Student: Which surface of the target does this antibody Fv cover?

Tutor: A patch of loops and short helices on a GmrSD restriction endonuclease N-terminal domain-containing protein from Hyphomicrobiales, mixing charged and hydrophobic side chains. Every structure and binding outcome we discuss is computed, not measured.

Student: The target sequence is: MTDLFTALEDSDVVAQVVDEARREARYIVTDFTFEIITTKFREEAESEGDIYVPDYQRKLAWTEAQQSYLIESLILRYPIPPLFFYDIRGRLEIVDGTQRVRSMVRFARGDLALQKLEKLDILNGFHFDQLPEPVRLRLNNTPVRAFVLDDATEAGLRADLFRRLKHVRPDASGRRSSQRCIQRRLHGFDCGMCRI

The starting design is: VH: QVQLVQSGAEVKKPGSSVKVSCKASGGFFDGSLIIWVRQAPGQGLEWMGRILVYNGATNYAQKFQGRVTITADKSTTTAYMELSSLRSEDTAVYYCARTDLDLLEVAFDDWGQGTLVTVSS VL: DIQMTQSPSTLSASVGDRVTITCRASQSISSNLAWYQQKPGKAPKLLIYKASNLQSGVPSRFSGSGSGTEFTLTISSLQPDDFATYYCQQSFDLPETFGQGTKLEIK

Structure prediction before any mutation:
């Protein structure tokens, strides 16, 4: 076997190593609309395509103001962090984005009245079904970026893909830095800190 | 550009109801967010509630919940505020005000002239 | 409900003076604040929206500033027509509460 330093000098060997790493990385990038996410969410996943929260991530911790801020961002189509799912036999387990998904579902079901909006303060006090129809249609069709990771992907590779795909950004939702969560995953698999 | 003309002053007895009208001319009435505000003699402005004309959705201040009804008639471009179970402390000037939904921000730039409602035995 | 507290309650000033009226919110309201002018027997008139945006047709001597909990309305050179009561209003949370008012009297 060629050692690593010799292999790095050989352009054909480098290309082969890159191709093998790509073949081992099993994920897709897709955009789910707000409507699809809220329609597919289930407390207990039963069917292919169902989106669910694992039991250890069930608690909704965001305030209604934080939930409303997310909905405003979606209506305005401001960038929001992507969602991360594991594909487990056709069902989508939320890896990152539990608070965002629960907020979307709660609003779509009429359980949230928008409050404390900064940009669209005209919508303060409205439930989903009270939105003007053009606004409701715009929200339903708003794309949300998602990474769907194959469950068969090796755990070390999944952690590496998650870290590289989840860019660290200032967190407008009050959620703690994802960088600290990724770092703890890498060091000891104590991912209980990737909570909410 | 939008003009809001309110109904005339009213004198009412305690326990009765009053219905104040607010007729809009100019602009797009269906795209209006209309608030109702009152001002007791020598006092400040008090927000009572609002209506989104497009779909009739309303919000009321808790103080008036159960006594106030705000409606809009698109065919006559008129909003209404009805206050029931009147008391002497409901004596005030009642205003309607409008902002355009298309502005995506709350800025009440059109006001009615006000309607004095006097509640006395 | 978000309380809006204006100061001073009454302000006496001369033509040509710079005057400042303050509005304080009981909690952060971002920049979701409007200023209104009301003359006796008349409806309020919008001056400033979203804390600092001058409404069309309002003289440029009026300006607004602030965010969070502290807001000011400034008249850079007071004119006789500016005698009125001034109100702030927040649109951050329902009900959209007003300040108690500031009566501006010209000496």
């Amino acid at each position: 076997m060629t050692d690593l330093f010799t292999a790095l000098e050989d352009s054909d060997v480098v290309a082969q190593v890159v191709d093998e790493a790509r073949r081992e990385a099993r994920y897709i990038v897709t955009d789910f609309t707000f409507e699809i996410i809220t329609t597919k969410f289930r407390e207990e996943a039963e069917s292919e395509g169902d989106i669910y929260v694992p039991d250890y991530q069930r608690k909704l911790a965001w305030t209604e103001a934080q939930q409303s801020y997310l909905i405003e961002s979606l209506i305005l189509r401001y960038p929001i962090p992507p969602l991360f799912f594991y594909d487990i036999r056709g069902r989508l387990e939320i890896v990152d984005g539990t608070q965002r998904v629960r907020s979307m579902v709660r609003f779509a079901r009429g359980d949230l009245a928008l409050q404390k909006l900064e940009k669209l303060d005209i919508l303060n006090g409205f439930h989903f079904d009270q939105l003007p129809e053009p606004v409701r249609l715009r929200l339903n069709n708003t794309p949300v970026r998602a990474f769907v990771l194959d469950d068969a992907t090796e755990a070390g590779l999944r952690a590496d893909l998650f870290r590289r795909l989840k860019h660290v950004r200032p967190d407008a939702s009050g959620r703690r830095s994802s960088q600290r969560c990724i770092q703890r995953r890498l060091h000891g698999f104590d991912c209980g800190m990737c909570r909410i | 550009q939008v003009q809001l003309v309110q109904s005339g002053a009213e004198v009412k007895k305690p326990g009765s109801s009053v219905k104040v009208s607010c007729k809009a001319s100019g602009g797009f009435f269906d795209g209006s967010l209309i608030i109702w505000v009152r001002q007791a003699p020598g006092q400040g402005l008090e927000w009572m509630g609002r209506i989104l004309v497009y779909n009739g959705a309303t919000n009321y201040a808790q103080k008036f919940q159960g006594r106030v009804t705000i409606t809009a008639d698109k065919s006559t471009t008129t909003a209404y505020m009805e206050l029931s179970s009147l008391r002497s402390e409901d004596t005030a000037v009642y205003y309607c005000a409008r902002t355009d939904l298309d502005l995506l921000e709350v800025a009440f730039d059109d006001w009615g002239q006000g309607t004095l409602v006097t509640v006395s035995s | 409900d978000i309380q809006m507290t204006q100061s001073p309650s009454t302000l006496s000033a001369s033509v040509g003076d710079r005057v400042t009226i303050t509005c304080r919110a009981s909690q952060s309201i971002s920049s979701n604040l409007a200023w209104y002018q009301q003359k006796p027997g008349k409806a309020p008139k919008l001056l400033i929206y979203k804390a600092s945006n001058l409404q069309s047709g309002v003289p440029s001597r009026f300006s607004g500033s602030g965010s969070g909990t502290e807001f000011t309305l400034t008249i850079s050179s007071l004119q006789p027509d500016d005698f009125a009561t001034y109100y702030c209003q927040q649109s951050f949370d329902l009900p959209e509460t007003f300040g108690q008012g500031t009566k501006l009297e010209i000496k």

How do we refer to residues?

Tutor: Numbering is sequential along each chain. Binder residues are marked heavy-chain or light-chain, and the rest are the target's. Each candidate is compared with the template, the best design so far.

Student: Heavy-chain V106, in CDR-H3, packs against D121 and I122, and its backbone hydrogen-bonds to D121. Is V106N tolerated without loss of predicted affinity?

Tutor: Yes, predicted affinity even improves, so this becomes the template. Asparagine keeps the packing but loses the backbone bond. Light-chain N32 gains a hydrogen bond to D121, while light-chain Q27 loses one to K116. A polar neighbour may suit the charged D121 better.

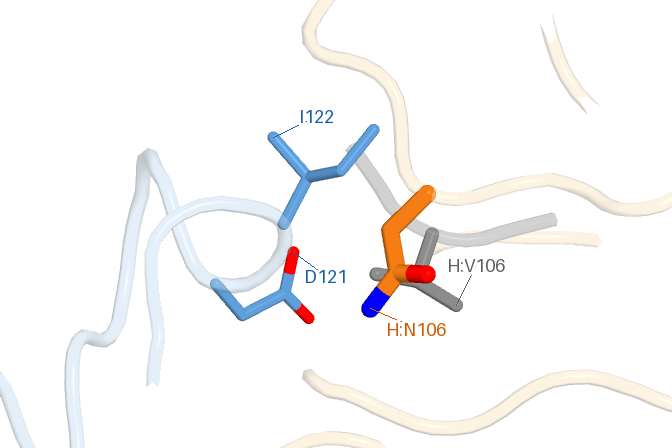
Heavy-chain V106N beside D121 and I122, with the old side chain gray, the new one orange and target residues blue. These views use one predicted model apiece and draw its polar contacts as dashes; the description keeps to bonds found in a majority of the models.

Student: Heavy-chain L104 now rests on I122, and light-chain D93 on K116. Would you expect heavy-chain L104I with light-chain D93P to loosen the hold?

Tutor: Yes, the predicted hold loosens greatly, and no reliable pose emerges. Proline might distort CDR-L3, or isoleucine might fit poorly, but we can't separate them.

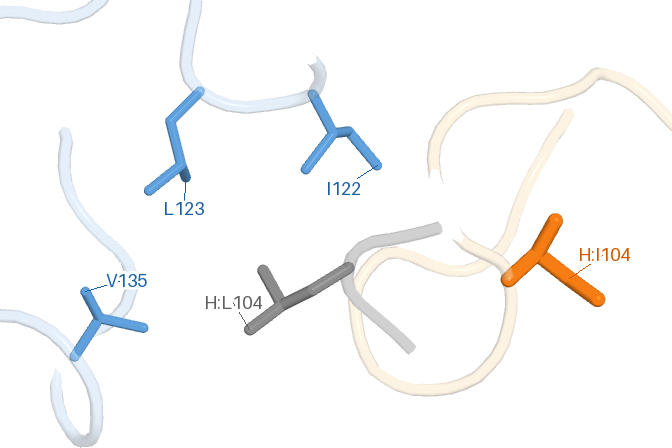
Heavy-chain L104I laid onto the template's pose, near I122, L123 and V135.

Student: Heavy-chain L33 in CDR-H1 touches I122, and heavy-chain N106 touches D121 and I122. Does L33V with N106G improve complementarity?

Tutor: No, predicted binding is far worse, and the complex can't be modelled with confidence. Both mutations shrink side chains around I122, plausibly leaving it poorly covered.

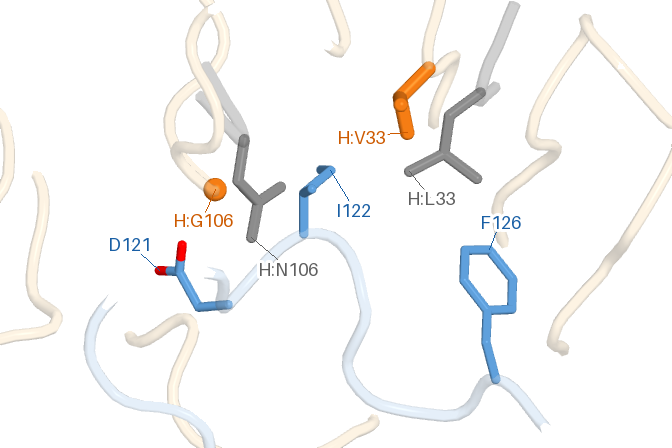
Heavy-chain N106G and L33V with D121, I122 and F126.

Student: Light-chain S91 hydrogen-bonds to D121 and, through its backbone, N124. Compare light-chain S91H plus heavy-chain L104I, at the I122 contact, with the template: which is predicted to bind more tightly?

Tutor: The template. The histidine only grazes D121 and N124, and the isoleucine only brushes K119, L120 and D121. Heavy-chain Y54 gains a hydrogen bond to E133, but the lost serine bonds and leucine packing probably matter more.

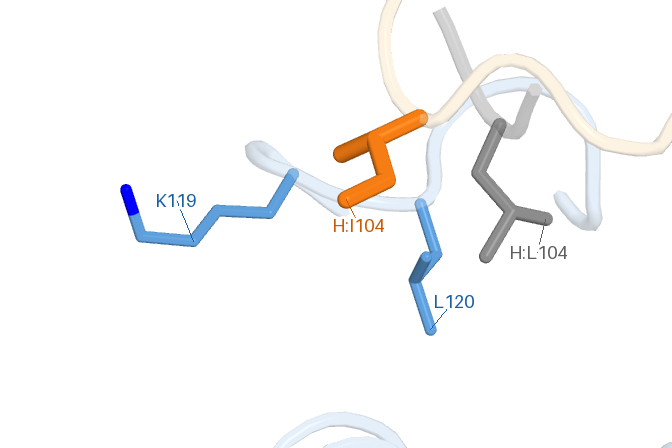
Heavy-chain L104I near K119 and L120, with the old binder laid onto the new pose.

Student: In CDR-H3, heavy-chain L101 packs against I122 and P132, while heavy-chain F108 has no lasting target contact. What happens to predicted binding with L101V and F108M?

Tutor: It improves, and both are carried forward. Valine keeps only I122, and methionine stays off the target. Heavy-chain N59 gains a bond to the G125 backbone, and light-chain L94 meets N124. The loop may settle better, though neither mutation can be credited alone.

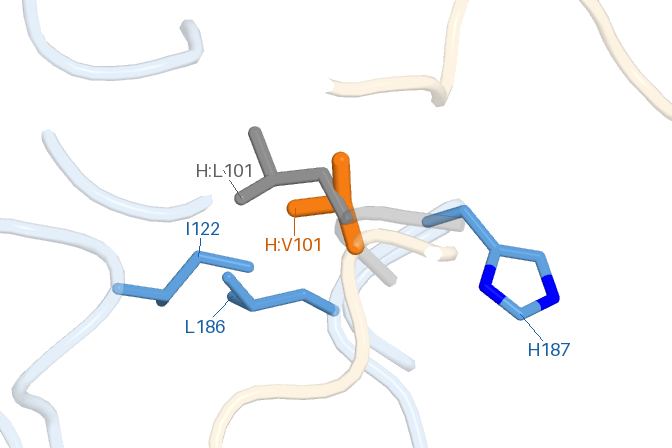
Heavy-chain L101V with I122, L186 and H187, the old binder laid onto the new pose.

Student: Heavy-chain V101 sits on I122, and heavy-chain L104 now just grazes K119. Is the V101M, L104D candidate predicted to be the better binder?

Tutor: No, it is predicted to be worse. Methionine reaches both I122 and P132, but aspartate makes no stable contact, and light-chain N32 loses its bond to D121. Extra negative charge may be unwelcome near this acidic stretch.

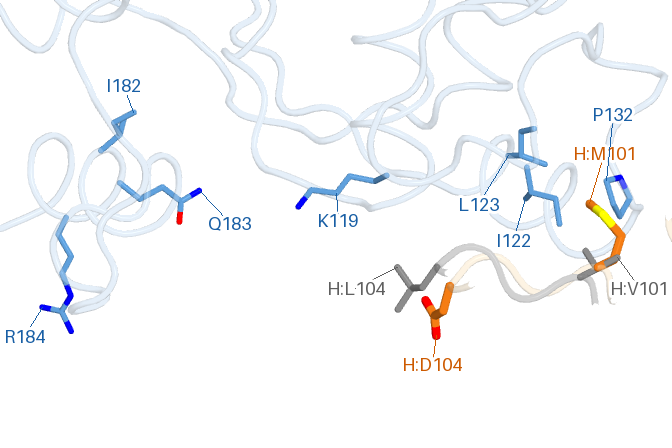
Heavy-chain V101M and L104D with target residues including K119, I122, L123 and P132.

Student: Light-chain N32, in CDR-L1, bonds to D121 and the L117 and E118 backbones, and packs against E118. Heavy-chain G31 makes no steady contact. Does predicted affinity survive light-chain N32R with heavy-chain G31A?

Tutor: No, it drops. Alanine stays off the target. Arginine bonds to the E118 and K119 backbones and forms a salt bridge with D121, but light-chain K50 loses its own bridge there. Arginine seems to displace an existing partner, and heavy-chain Y54 also loses contacts with P132 and E133.

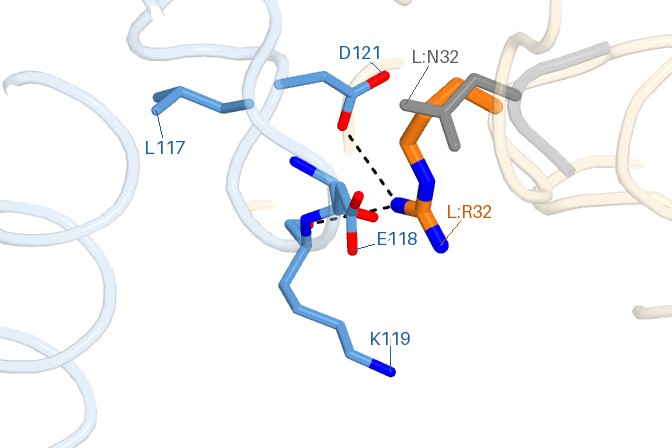
Light-chain N32R with L117, E118, K119 and D121.

Student: Would you expect light-chain N32Y alone, replacing those same bonds to L117, E118 and D121, to weaken the grip?

Tutor: Yes, the predicted grip is much weaker, with no trustworthy pose. Here a single mutation is responsible. Together with the arginine result, it suggests this spot needs a compact hydrogen-bonding side chain.

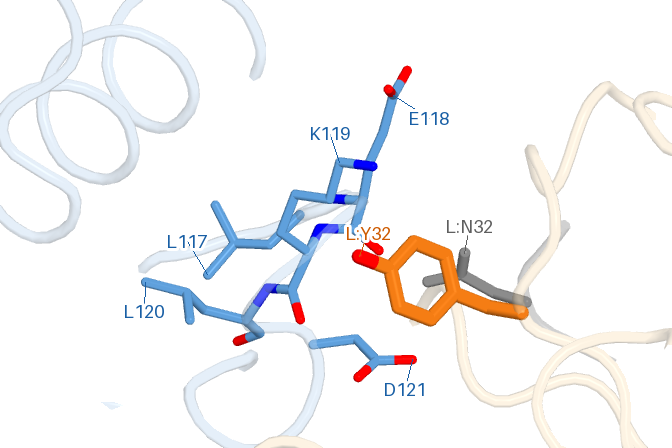
Light-chain N32Y laid onto the template's pose, beside target residues L117 to D121.

Student: Heavy-chain L52 in CDR-H2 contacts F126 and P132, while heavy-chain D102 has no regular partner. Does L52I with D102Y make a better fit?

Tutor: Yes, predicted binding improves, giving a new template. The pose shifts: isoleucine keeps F126, tyrosine lies against P132 and P134, and heavy-chain L33 and R50 gain packing against F126. Aromatic rings pack well on prolines, which may explain the gain, although the two mutations aren't separated.

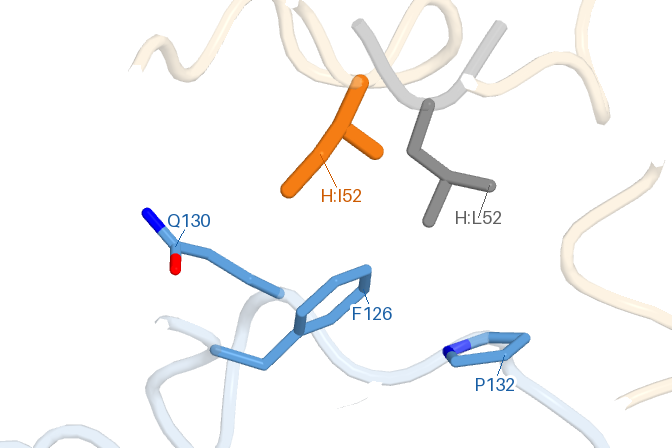
Heavy-chain L52I with F126, Q130 and P132.

Student: Light-chain S30 touches E118. Light-chain F92 packs against K116 and L117, and its backbone bonds to K116 and N124. Which is predicted to bind more tightly, the S30Y, F92Q candidate or the template?

Tutor: The template, by a wide margin. Tyrosine still touches E118, and glutamine bonds to the K116 and L117 backbones but no longer packs against L117. Light-chain N32 loses its D121 bond. The new polar contacts apparently can't replace these.

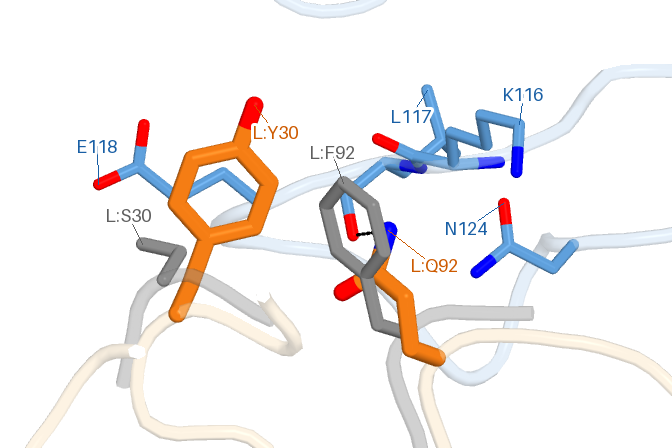
Light-chain F92Q and S30Y with K116, L117, E118 and N124.

Student: In this template, heavy-chain L104 nestles against L120, L123 and V135, while heavy-chain D100 hardly touches I122. What happens to predicted binding with D100S and L104I?

Tutor: It gets much weaker. Serine remains marginal, isoleucine merely skims K119, L120 and D121, and heavy-chain Y102 loses P134. Branching near the backbone may keep isoleucine from reaching the hydrophobic patch. Every L104I candidate so far fares worse, though always with a second mutation.

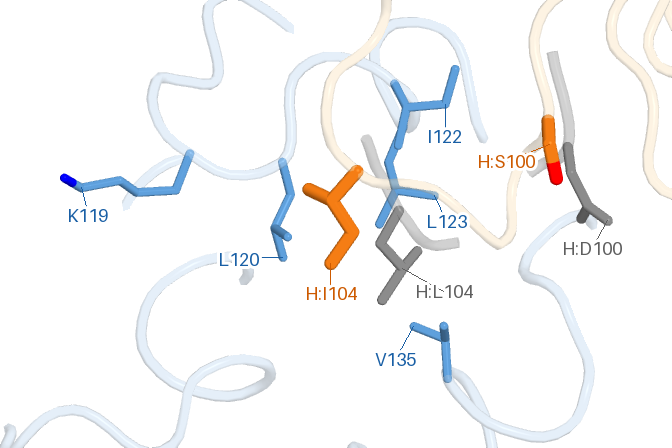
Heavy-chain L104I and D100S with K119, L120, I122, L123 and V135.

Student: Heavy-chain L33 covers I122 and F126, and light-chain F92 covers K116 and L117. Is heavy-chain L33I with light-chain F92T predicted to bind better?

Tutor: No, worse. Isoleucine keeps both contacts. Threonine retains the backbone bonds but loses L117, and light-chain N32 lets go of E118 and D121. That echoes F92Q, suggesting the phenylalanine ring both covers L117 and supports its neighbour.

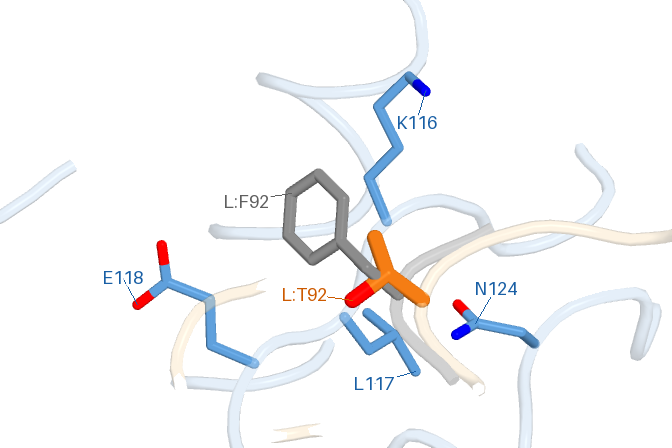
Light-chain F92T with K116, L117, E118 and N124.

Student: Is heavy-chain L104P, changing only the residue on L120, L123 and V135, tolerated without loss of predicted affinity?

Tutor: No, predicted affinity falls sharply. Proline makes no lasting contact, and light-chain L94 loses N124, although heavy-chain N106 gains a bond to D121. Proline probably lacks leucine's reach and may also bend the loop.

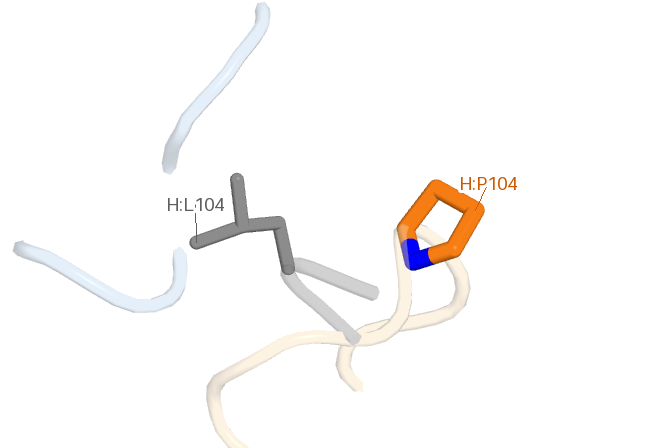
Heavy-chain L104P, with the old binder laid onto the new pose and no target residue near enough to draw.

Student: Heavy-chain A57 rests on Q130, and heavy-chain E105 scarcely meets I122. Would you expect A57Q with E105I to loosen the hold?

Tutor: Yes, the modelled hold loosens. Glutamine still touches Q130, and isoleucine stays peripheral, so their own contacts explain little. Heavy-chain L33 and R50 both lose F126, which may be the cost.

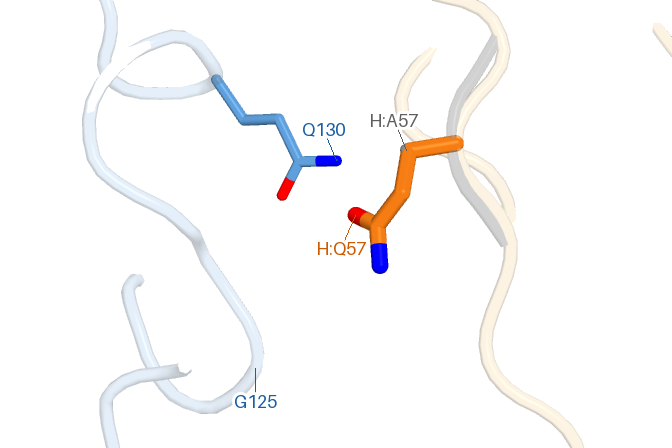
Heavy-chain A57Q with G125 and Q130.

Student: Which design is best overall?

Tutor: The one carrying heavy-chain L52I, L101V, D102Y, V106N and F108M, with the light chain unchanged. It is predicted to bind far better than the start, with a confidently modelled interface.

Its sequence is: VH: QVQLVQSGAEVKKPGSSVKVSCKASGGFFDGSLIIWVRQAPGQGLEWMGRIIVYNGATNYAQKFQGRVTITADKSTTTAYMELSSLRSEDTAVYYCARTDVYLLENAMDDWGQGTLVTVSS VL: DIQMTQSPSTLSASVGDRVTITCRASQSISSNLAWYQQKPGKAPKLLIYKASNLQSGVPSRFSGSGSGTEFTLTISSLQPDDFATYYCQQSFDLPETFGQGTKLEIK

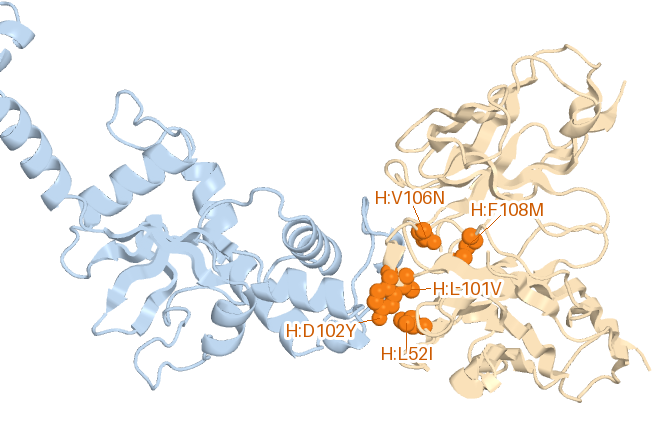
The final complex, with the target pale blue, the binder pale orange and side chains that differ from the start as orange spheres.

Student: So what does this target want from a binder?

Tutor: The predictions favor hydrophobic cover of I122 and F126 by heavy-chain L33, I52 and V101, an aromatic such as heavy-chain Y102 on P132 and P134, and leucine at heavy-chain 104 reaching L120, L123 and V135. Around D121 they favor compact polar residues, namely light-chain N32 and S91 and heavy-chain N106, plus the salt bridge from light-chain K50. Light-chain F92 supplies a ring against K116 and L117.

They disfavor bulk at light-chain 32 and proline at heavy-chain 104. Paired mutations also caution against isoleucine or aspartate at heavy-chain 104, shrinking heavy-chain 33 and 106 together, and replacing light-chain S91 or F92. A new hydrogen bond or salt bridge is a poor guide when existing contacts are lost alongside it.